A minibinder against a DUF1579 domain-containing protein

A phenylalanine on a loop was the landmark of this site, touched by residues from both the opening stretch and the middle of the starting binder. It belonged to the target, a DUF1579 domain-containing protein from Pseudomonadota, which was paired with a helical minibinder of 73 residues. All structures and binding outcomes described here were predicted by computation, not measured.

Target sequence: MAAERETIVLPLILMLATPPYAVPPGLAVMAGLEGCWRVDGQVQGKESPSIARGEWHLGRRYFTLHLRATGSDPYEAAITYGAGEKPRAIGSMFSDTFGGLYEPSLGLGELEQDGFVQRYRFPDATYVNRFGRSGTGWRWTITEETKDKPPSVFADYRLRPASCRGMTFDY

Starting binder sequence: DIFAKLGMPMAAEYRGFERTDDPEEALELARRMLLRAPSPDIARELAEALVRDAEEAGFDTDELRAFVREILA

Computed backbone of the complex, before any changes:
């Protein structure tokens, strides 16, 4: 009775819980960023402790990573990712609390061995955002590239898994 | 150090401000950055840095200072 009821319920549950859409291949990597994170961050060599949350949207067609600084200097960023034209391509839109709509905040990039990269090409600098898996978490670096200088680290974030309890973001 | 408090897109605009040798472009970039500052404290720090950097570059800062007074009044 119980085994037969579980067998019957399993087929019914699958019929009733049809997933809306498959995850685009370029976005499969984002599953590893889903959930909440404590972030040990440095921006221009100064500590910027933060929290972050990764979430799927619109039938898993898009993924958003939200970052909120928790130190004395307020800052938030939200990055929305979508699949690019090619199977390994990923595009993004970088938004933050400085506002504005900047065409170069539309990033383009691709899958890497254990992560992905996004390049934001501004007139006077290109910012390379690289995400790589690191232990049970992630490392997210932002490298600034300018015409006449060696690349330099703009930001270095280390994400560790955390409970979502008590985390709020100003969406 | 205000630069460490800027988000990536605003930091990129600051690089443009640092590179330009055109006073009109410098003023336009400075105004745009100041209007987008997320708080009065950030706006003050940014204004101080922009005025200082413009003076060091040899630009006339009268219009920039007037704008700063207008937005921080």
């Amino acid at each position: 009775m119980a085994a037969e009821r579980e067998t019957i319920v399993l087929p019914l549950i699958l019929m009733l819980a049809t997933p809306p859409y498959a995850v685009p291949p370029g976005l499969a990597v984002m599953a590893g960023l889903e959930g909440c994170w404590r972030v040990d961050g440095q921006v221009q060599g100064k500590e910027s402790p933060s929290i972050a949350r990764g979430e799927w949207h619109l039938g898993r067609r898009y993924f958003t990573l939200h970052l909120r600084a928790t130190g004395s200097d307020p800052y938030e960023a939200a990055i929305t990712y979508g699949a690019g034209e090619k199977p390994r391509a990923i595009g993004s839109m970088f938004s933050d609390t400085f506002g504005g709509l900047y065409e170069p905040s539309l990033g383009l990039g691709e899958l890497e061995q254990d992560g992905f990269v996004q390049r934001y090409r501004f007139p006077d600098a290109t910012y390379v955002n690289r995400f790589g898996r690191s232990g049970t978490g992630w490392r997210w670096t932002i490298t600034e590239e300018t015409k006449d200088k060696p690349p330099s680290v703009f930001a270095d974030y280390r994400l560790r898994p955390a409970s979502c309890r008590g985390m709020t973001f100003d969406y | 150090d205000i630069f460490a408090k800027l988000g990536m897109p605003m930091a990129a605009e600051y690089r443009g401000f640092e590179r330009t040798d055109d006073p009109e472009e410098a003023l336009e970039l400075a105004r745009r950055m100041l209007l987008r500052a997320p708080s009065p404290d950030i706006a003050r720090e940014l204004a101080e840095a922009l005025v200082r950097d413009a003076e060091e570059a040899g630009f006339d800062t009268d219009e920039l200072r007037a704008f700063v007074r207008e937005i921080l009044a």

That phenylalanine, Phe98, met Leu6, Met10, Pro38 and Ile42 of the binder, whose first helix lay across aromatic residues on the target's strands. Each trial altered the best design so far, called the reference, and was judged against it.

The first trial made the substitution K5R in the binder's opening loop, where Lys5 formed a salt bridge with target Asp73. With K5R in place, predicted binding was about the same as for the reference, and lysine stayed. Arginine made the same bridge, suggesting that either positive side chain could serve.

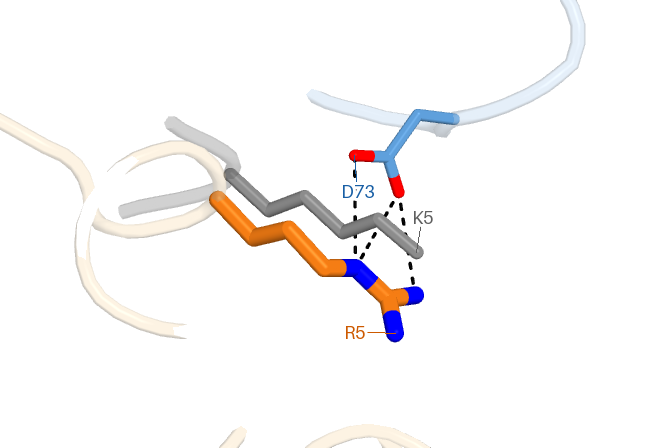
K5R beside target Asp73, with the old side chain in gray, the new one in orange and the target in blue. Here and below, any dashes link polar atoms that lie close in one sampled model; the text goes by what most predictions agree on, which may be fewer bonds.

A4E placed an acid in the same loop, where Ala4 rested against target Gln44 and Lys46. The model indicated essentially unaltered binding, and the substitution was not kept. Glutamate only grazed those residues and formed no salt bridge with Lys46, so its charge apparently went unused. The bridges made by binder Lys5 and Arg15 also disappeared, with no evident net cost.

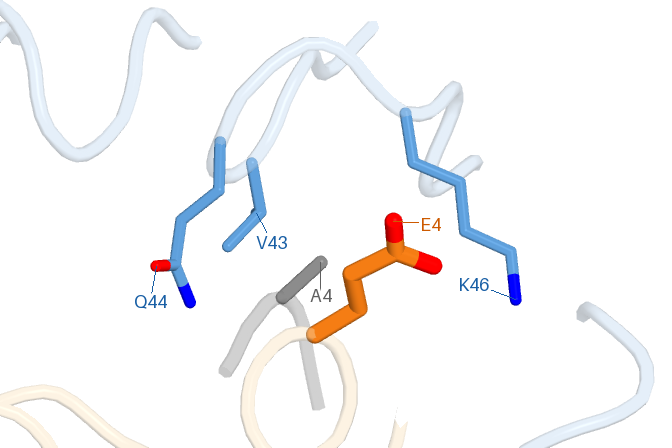
A4E with target Val43, Gln44 and Lys46.

A12S and R15M were tried together in the first helix. Ala12 lay against target Phe122 and Tyr127, while Arg15 paired with target Glu144. The substitutions were predicted to weaken binding and were dropped. Ser12 lost touch with Tyr127, and Met15 traded the salt bridge for contacts with target Asp124, Ala125, Glu144 and Thr146. A hydroxyl may be poorly suited to that aromatic surface, but the two effects could not be separated.

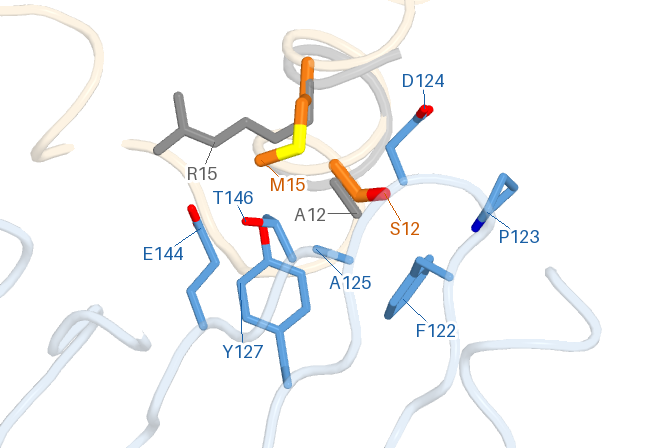
A12S and R15M with target residues including Phe122, Asp124, Tyr127 and Glu144.

F3A removed a ring from the opening loop that had touched target Gln44 and Phe154. It made the binder bind much as before in the model, and the reference stood. The backbone of Ala3 hydrogen-bonded to Gln44, and binder Met8 gained contact with target Ile142 and Phe154. The ring seemed dispensable, perhaps because these contacts compensated.

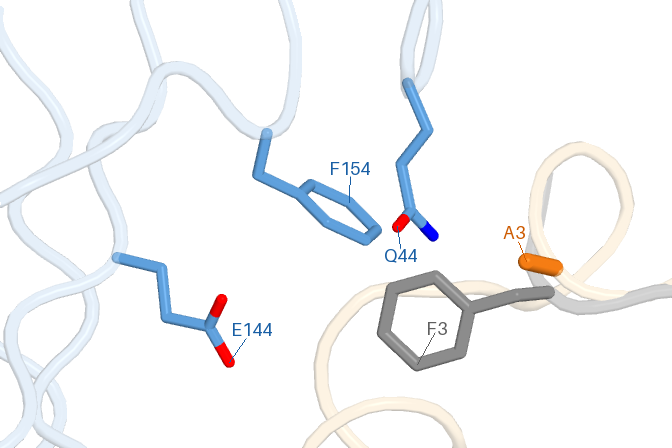
F3A with target Gln44, Glu144 and Phe154.

A12V enlarged the helical alanine facing target Phe122 and Tyr127. With valine in place, computed binding was far weaker than for the reference, so alanine remained. Val12 still touched both rings, but binder Pro9 lost contact with Phe122. The likely explanation was a close fit in which a branched side chain pushed the helix away from the target.

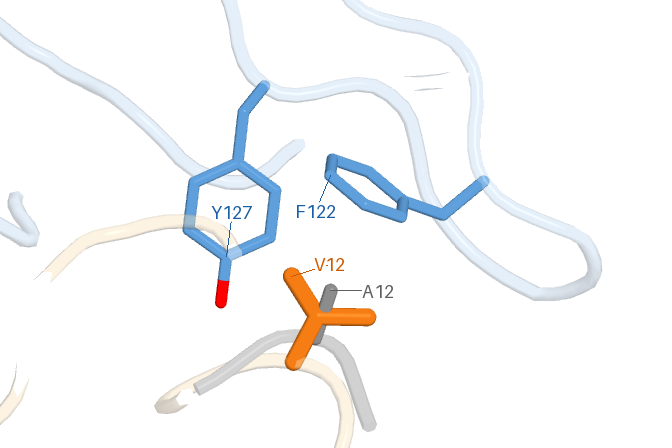
A12V with target Phe122 and Tyr127.

M8L changed a first-helix methionine lodged among target Phe94, Tyr120 and Tyr127. The prediction was severely impaired binding, and methionine was retained. The variant could not be placed reliably on the target, leaving no contacts to interpret. Since leucine is also hydrophobic and similar in size, the site probably depended on methionine's longer, unbranched, flexible chain.

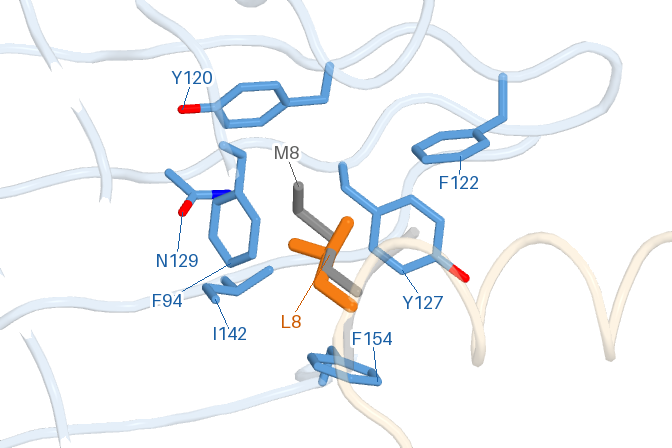
M8L with target residues including Phe94, Tyr120, Tyr127 and Ile142.

P9M replaced the neighbouring proline, which touched target Phe94, Tyr102 and Phe122. It strengthened predicted binding, and the variant became the reference. Met9 kept those partners and reached Pro104 and Ser105 in a target helix. Binder Met8 added target Ile142 and Phe154, and binder Glu13 took up a hydrogen bond to Tyr102. Fuller packing plausibly outweighed the polar interactions lost by binder Lys5, Arg15 and Arg36.

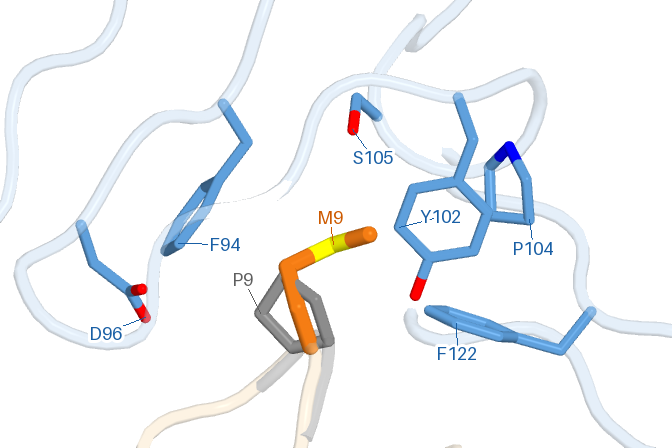
P9M with target Phe94, Asp96, Tyr102, Pro104, Ser105 and Phe122.

The next trial combined A4S and G16R. Ala4, in the loop, now touched only target Lys46, and Gly16, in the first helix, scarcely reached target Asp124. The pair made the binder bind better in the model, and both entered the reference. Ser4 stayed against Lys46, while Arg16 lay along target Pro123 and Asp124. Binder Lys5 regained its salt bridge, and binder Arg36 its hydrogen bond to target Tyr102. A long, positive side chain beside an acidic loop was a plausible benefit, although neither substitution was tested alone.

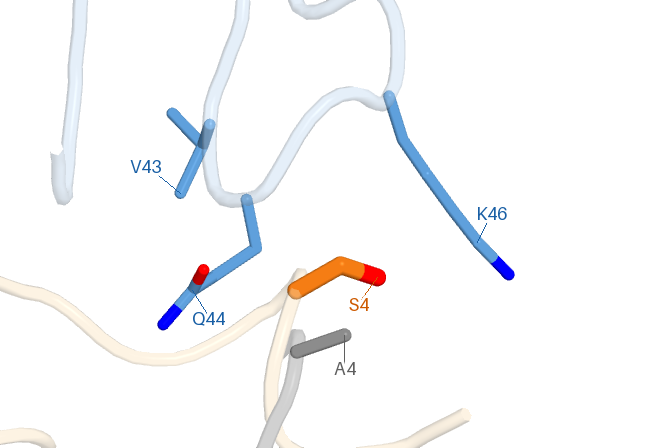
A4S with target Val43, Gln44 and Lys46.

A11V and R19A both fell in the first helix, where Ala11 touched target Phe154 and Arg19 formed salt bridges with target Asp124 and Glu144. With both in place, predicted binding was far weaker than for the reference, and neither was kept. Val11 found no new partner, Ala19 hardly reached Asp124, and binder Arg16 lost contact with that aspartate. Removal of the bridges may have loosened this part of the helix, but valine, which branches near the backbone and favors helices less than alanine, could also have contributed.

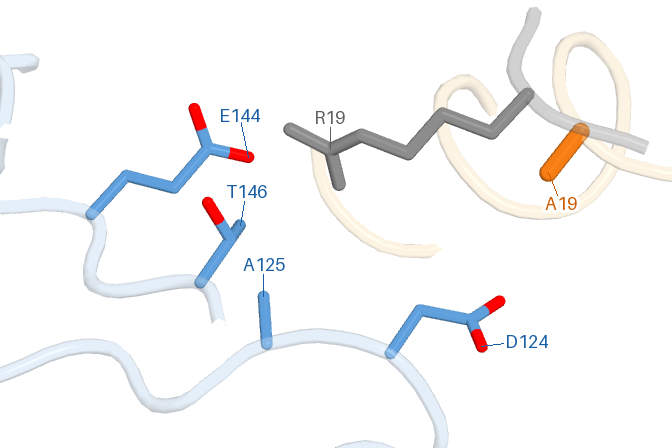
R19A with target Asp124, Ala125, Glu144 and Thr146.

M9W put a double ring where binder Met9 met target Phe94, Tyr102, Pro104, Ser105 and Phe122. The model returned greatly impaired binding, so Met9 stayed. Tryptophan hydrogen-bonded to Tyr102 but left Phe94 and Pro104 for the target's loop residues Gly100 and Leu101, while binder Glu13 lost its packing against the aromatic rings. The indole was probably too bulky and rigid for the space methionine had filled.

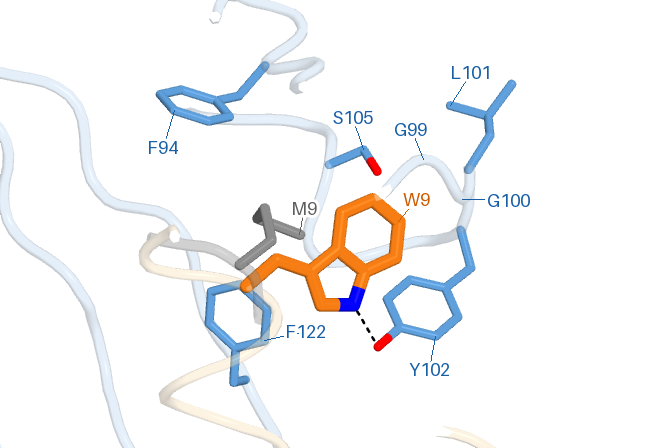
M9W with target residues including Phe94, Gly100, Leu101, Tyr102 and Phe122.

K5Y exchanged the loop lysine paired with target Asp73 for a neutral aromatic residue. It sharply weakened computed binding and was set aside. Tyr5 still touched Asp73 but could not form a salt bridge. Together with the tolerance of arginine, this suggested a preference for a flexible, positive side chain. Yet earlier variants had lost the bridge without a net penalty, so the contacts did not fully explain the size of the drop.

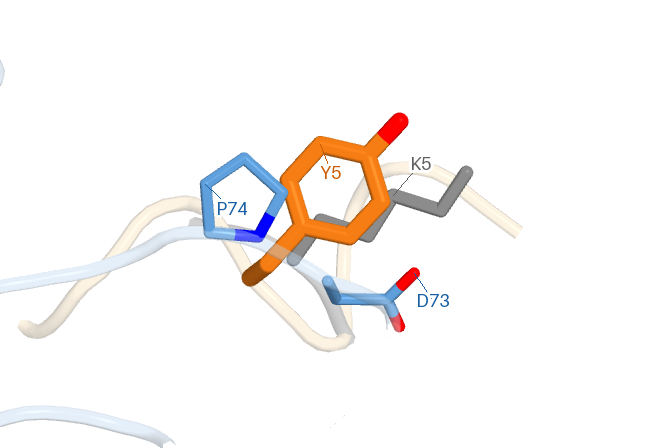
K5Y with target Asp73 and Pro74.

F3Q and M8E were introduced together. Binder Phe3 by now only brushed target Gln44, whereas Met8 sat among target Phe94, Tyr120, Tyr127, Ile142 and Phe154. The substitutions were predicted to make the binder bind far worse and were discarded. No dependable bound arrangement emerged. Burying a charge among hydrophobic residues was the likelier cause, given the earlier tolerance of F3A, though M8E was not isolated.

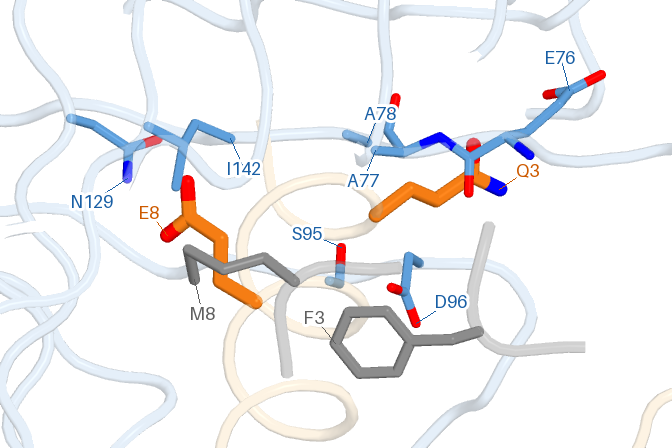
F3Q and M8E, with the variant laid onto the earlier design's pose, near target residues including Asp96, Asn129 and Ile142.

E13Y altered a first-helix glutamate that hydrogen-bonded to target Tyr102 and lay against both it and target Phe122. With E13Y in place, modelled binding was weaker than for the reference, which kept its glutamate. Tyr13 touched only Tyr102, without the hydrogen bond, and binder Arg36 lost its bonds to the backbone of target Phe98 and Gly99. The glutamate may have helped organize a polar network along this target loop.

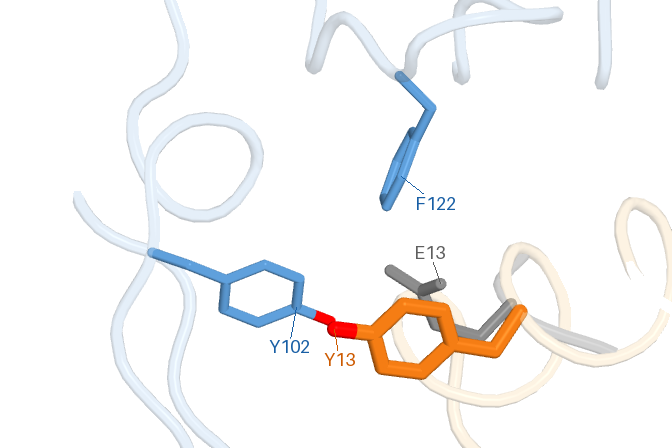
E13Y with target Tyr102 and Phe122.

A11F added a ring to the first helix where Ala11 touched only target Phe154. The calculation showed improved binding, and this design became the reference. Phe11 kept that contact and extended to target Gln44 and Tyr127, while binder Arg36 settled against target Tyr102. The ring probably covered aromatic surface that neither alanine nor valine could reach.

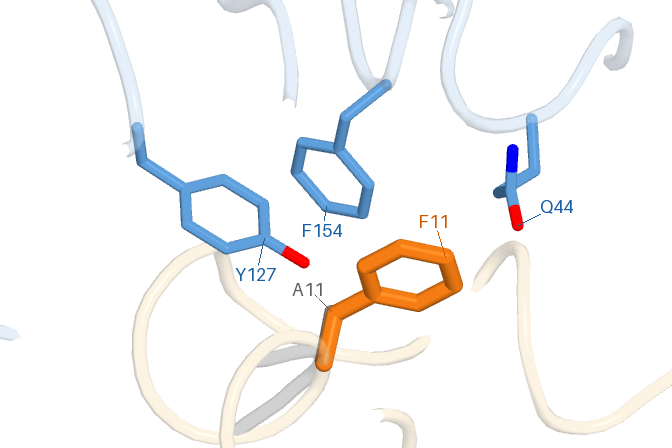
A11F with target Gln44, Tyr127 and Phe154.

F11W enlarged the same ring, which lay against target Gln44, Tyr127 and Phe154. It left predicted binding essentially unchanged, and phenylalanine remained. Tryptophan had the same partners, suggesting that the position had room for extra bulk but gained nothing from it.

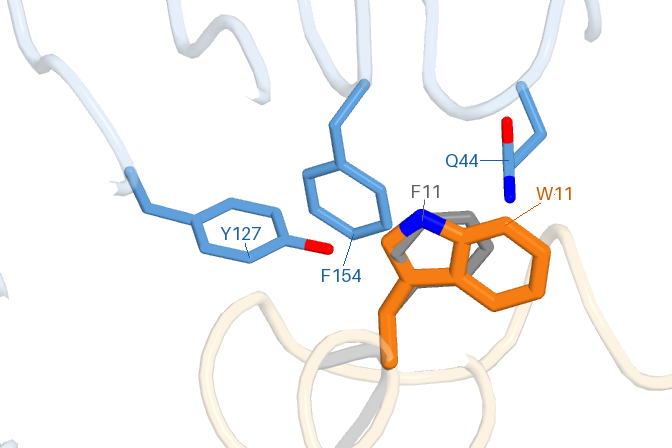
F11W with target Gln44, Tyr127 and Phe154.

M9Y and R15K were paired in the first helix. Met9 contacted target Phe94, Tyr102, Pro104, Ser105 and Phe122, while Arg15 only skirted target Asp124, Tyr127 and Glu144. In the model they made the binder bind far worse, and neither was adopted. Tyr9 hydrogen-bonded to Ser105 and the backbone of Phe94 but lost Tyr102 and Pro104, and binder Met8 parted from target Phe154. Lys15 remained as peripheral as arginine. By analogy with M9W, an ill-fitting ring was the more probable cause, though a contribution from R15K could not be excluded.

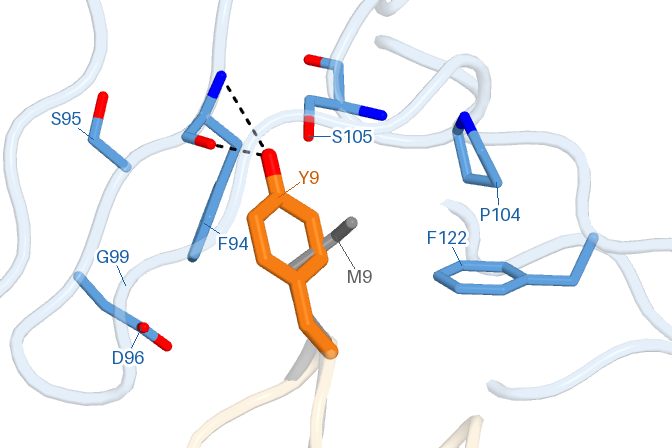
M9Y with target residues including Phe94, Pro104, Ser105 and Phe122.

The best design overall carried A4S, P9M, A11F and G16R. It was predicted to bind far better than the starting design, and its interface was modelled with confidence.

Final binder sequence: DIFSKLGMMMFAEYRRFERTDDPEEALELARRMLLRAPSPDIARELAEALVRDAEEAGFDTDELRAFVREILA

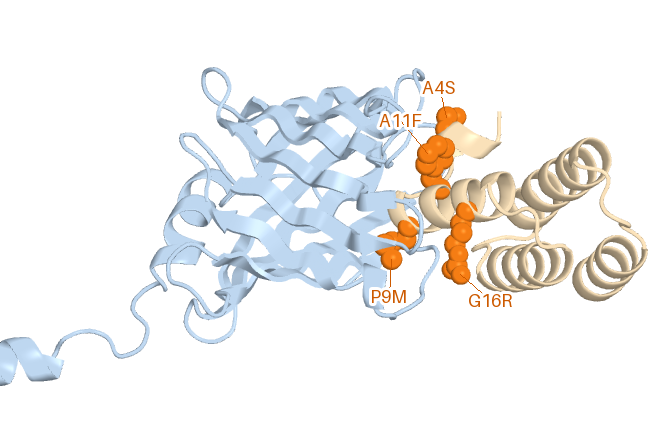
The whole final complex, with the target in pale blue, the binder in pale orange and the side chains that differ from the start as orange spheres.

The predictions favored a binder helix whose side chains matched the target's aromatic surface in shape as well as hydrophobicity. At its centre were methionine at position 8, among target Phe94, Tyr120 and Tyr127, and methionine at position 9, spanning target Phe94 to Pro104. Position 11 suited phenylalanine or tryptophan against target Tyr127 and Phe154, whereas position 12 did best with a small alanine. Binder Leu6, Met10, Pro38 and Ile42 formed a hydrophobic seat for target Phe98, although no trial varied them.

Around this core, the predictions favored lysine or arginine at binder position 5 beside target Asp73, and glutamate at position 13, which shared target Tyr102 with binder Arg36. Arginines at positions 16 and 19 near target Asp124 were supported only by paired substitutions, and positions 3 and 4 appeared permissive. The changes to avoid were leucine at position 8, tryptophan at 9, valine at 12 and tyrosine at 5 or 13, and, less certainly, an acid at 8, tyrosine at 9 and loss of the arginine at 19.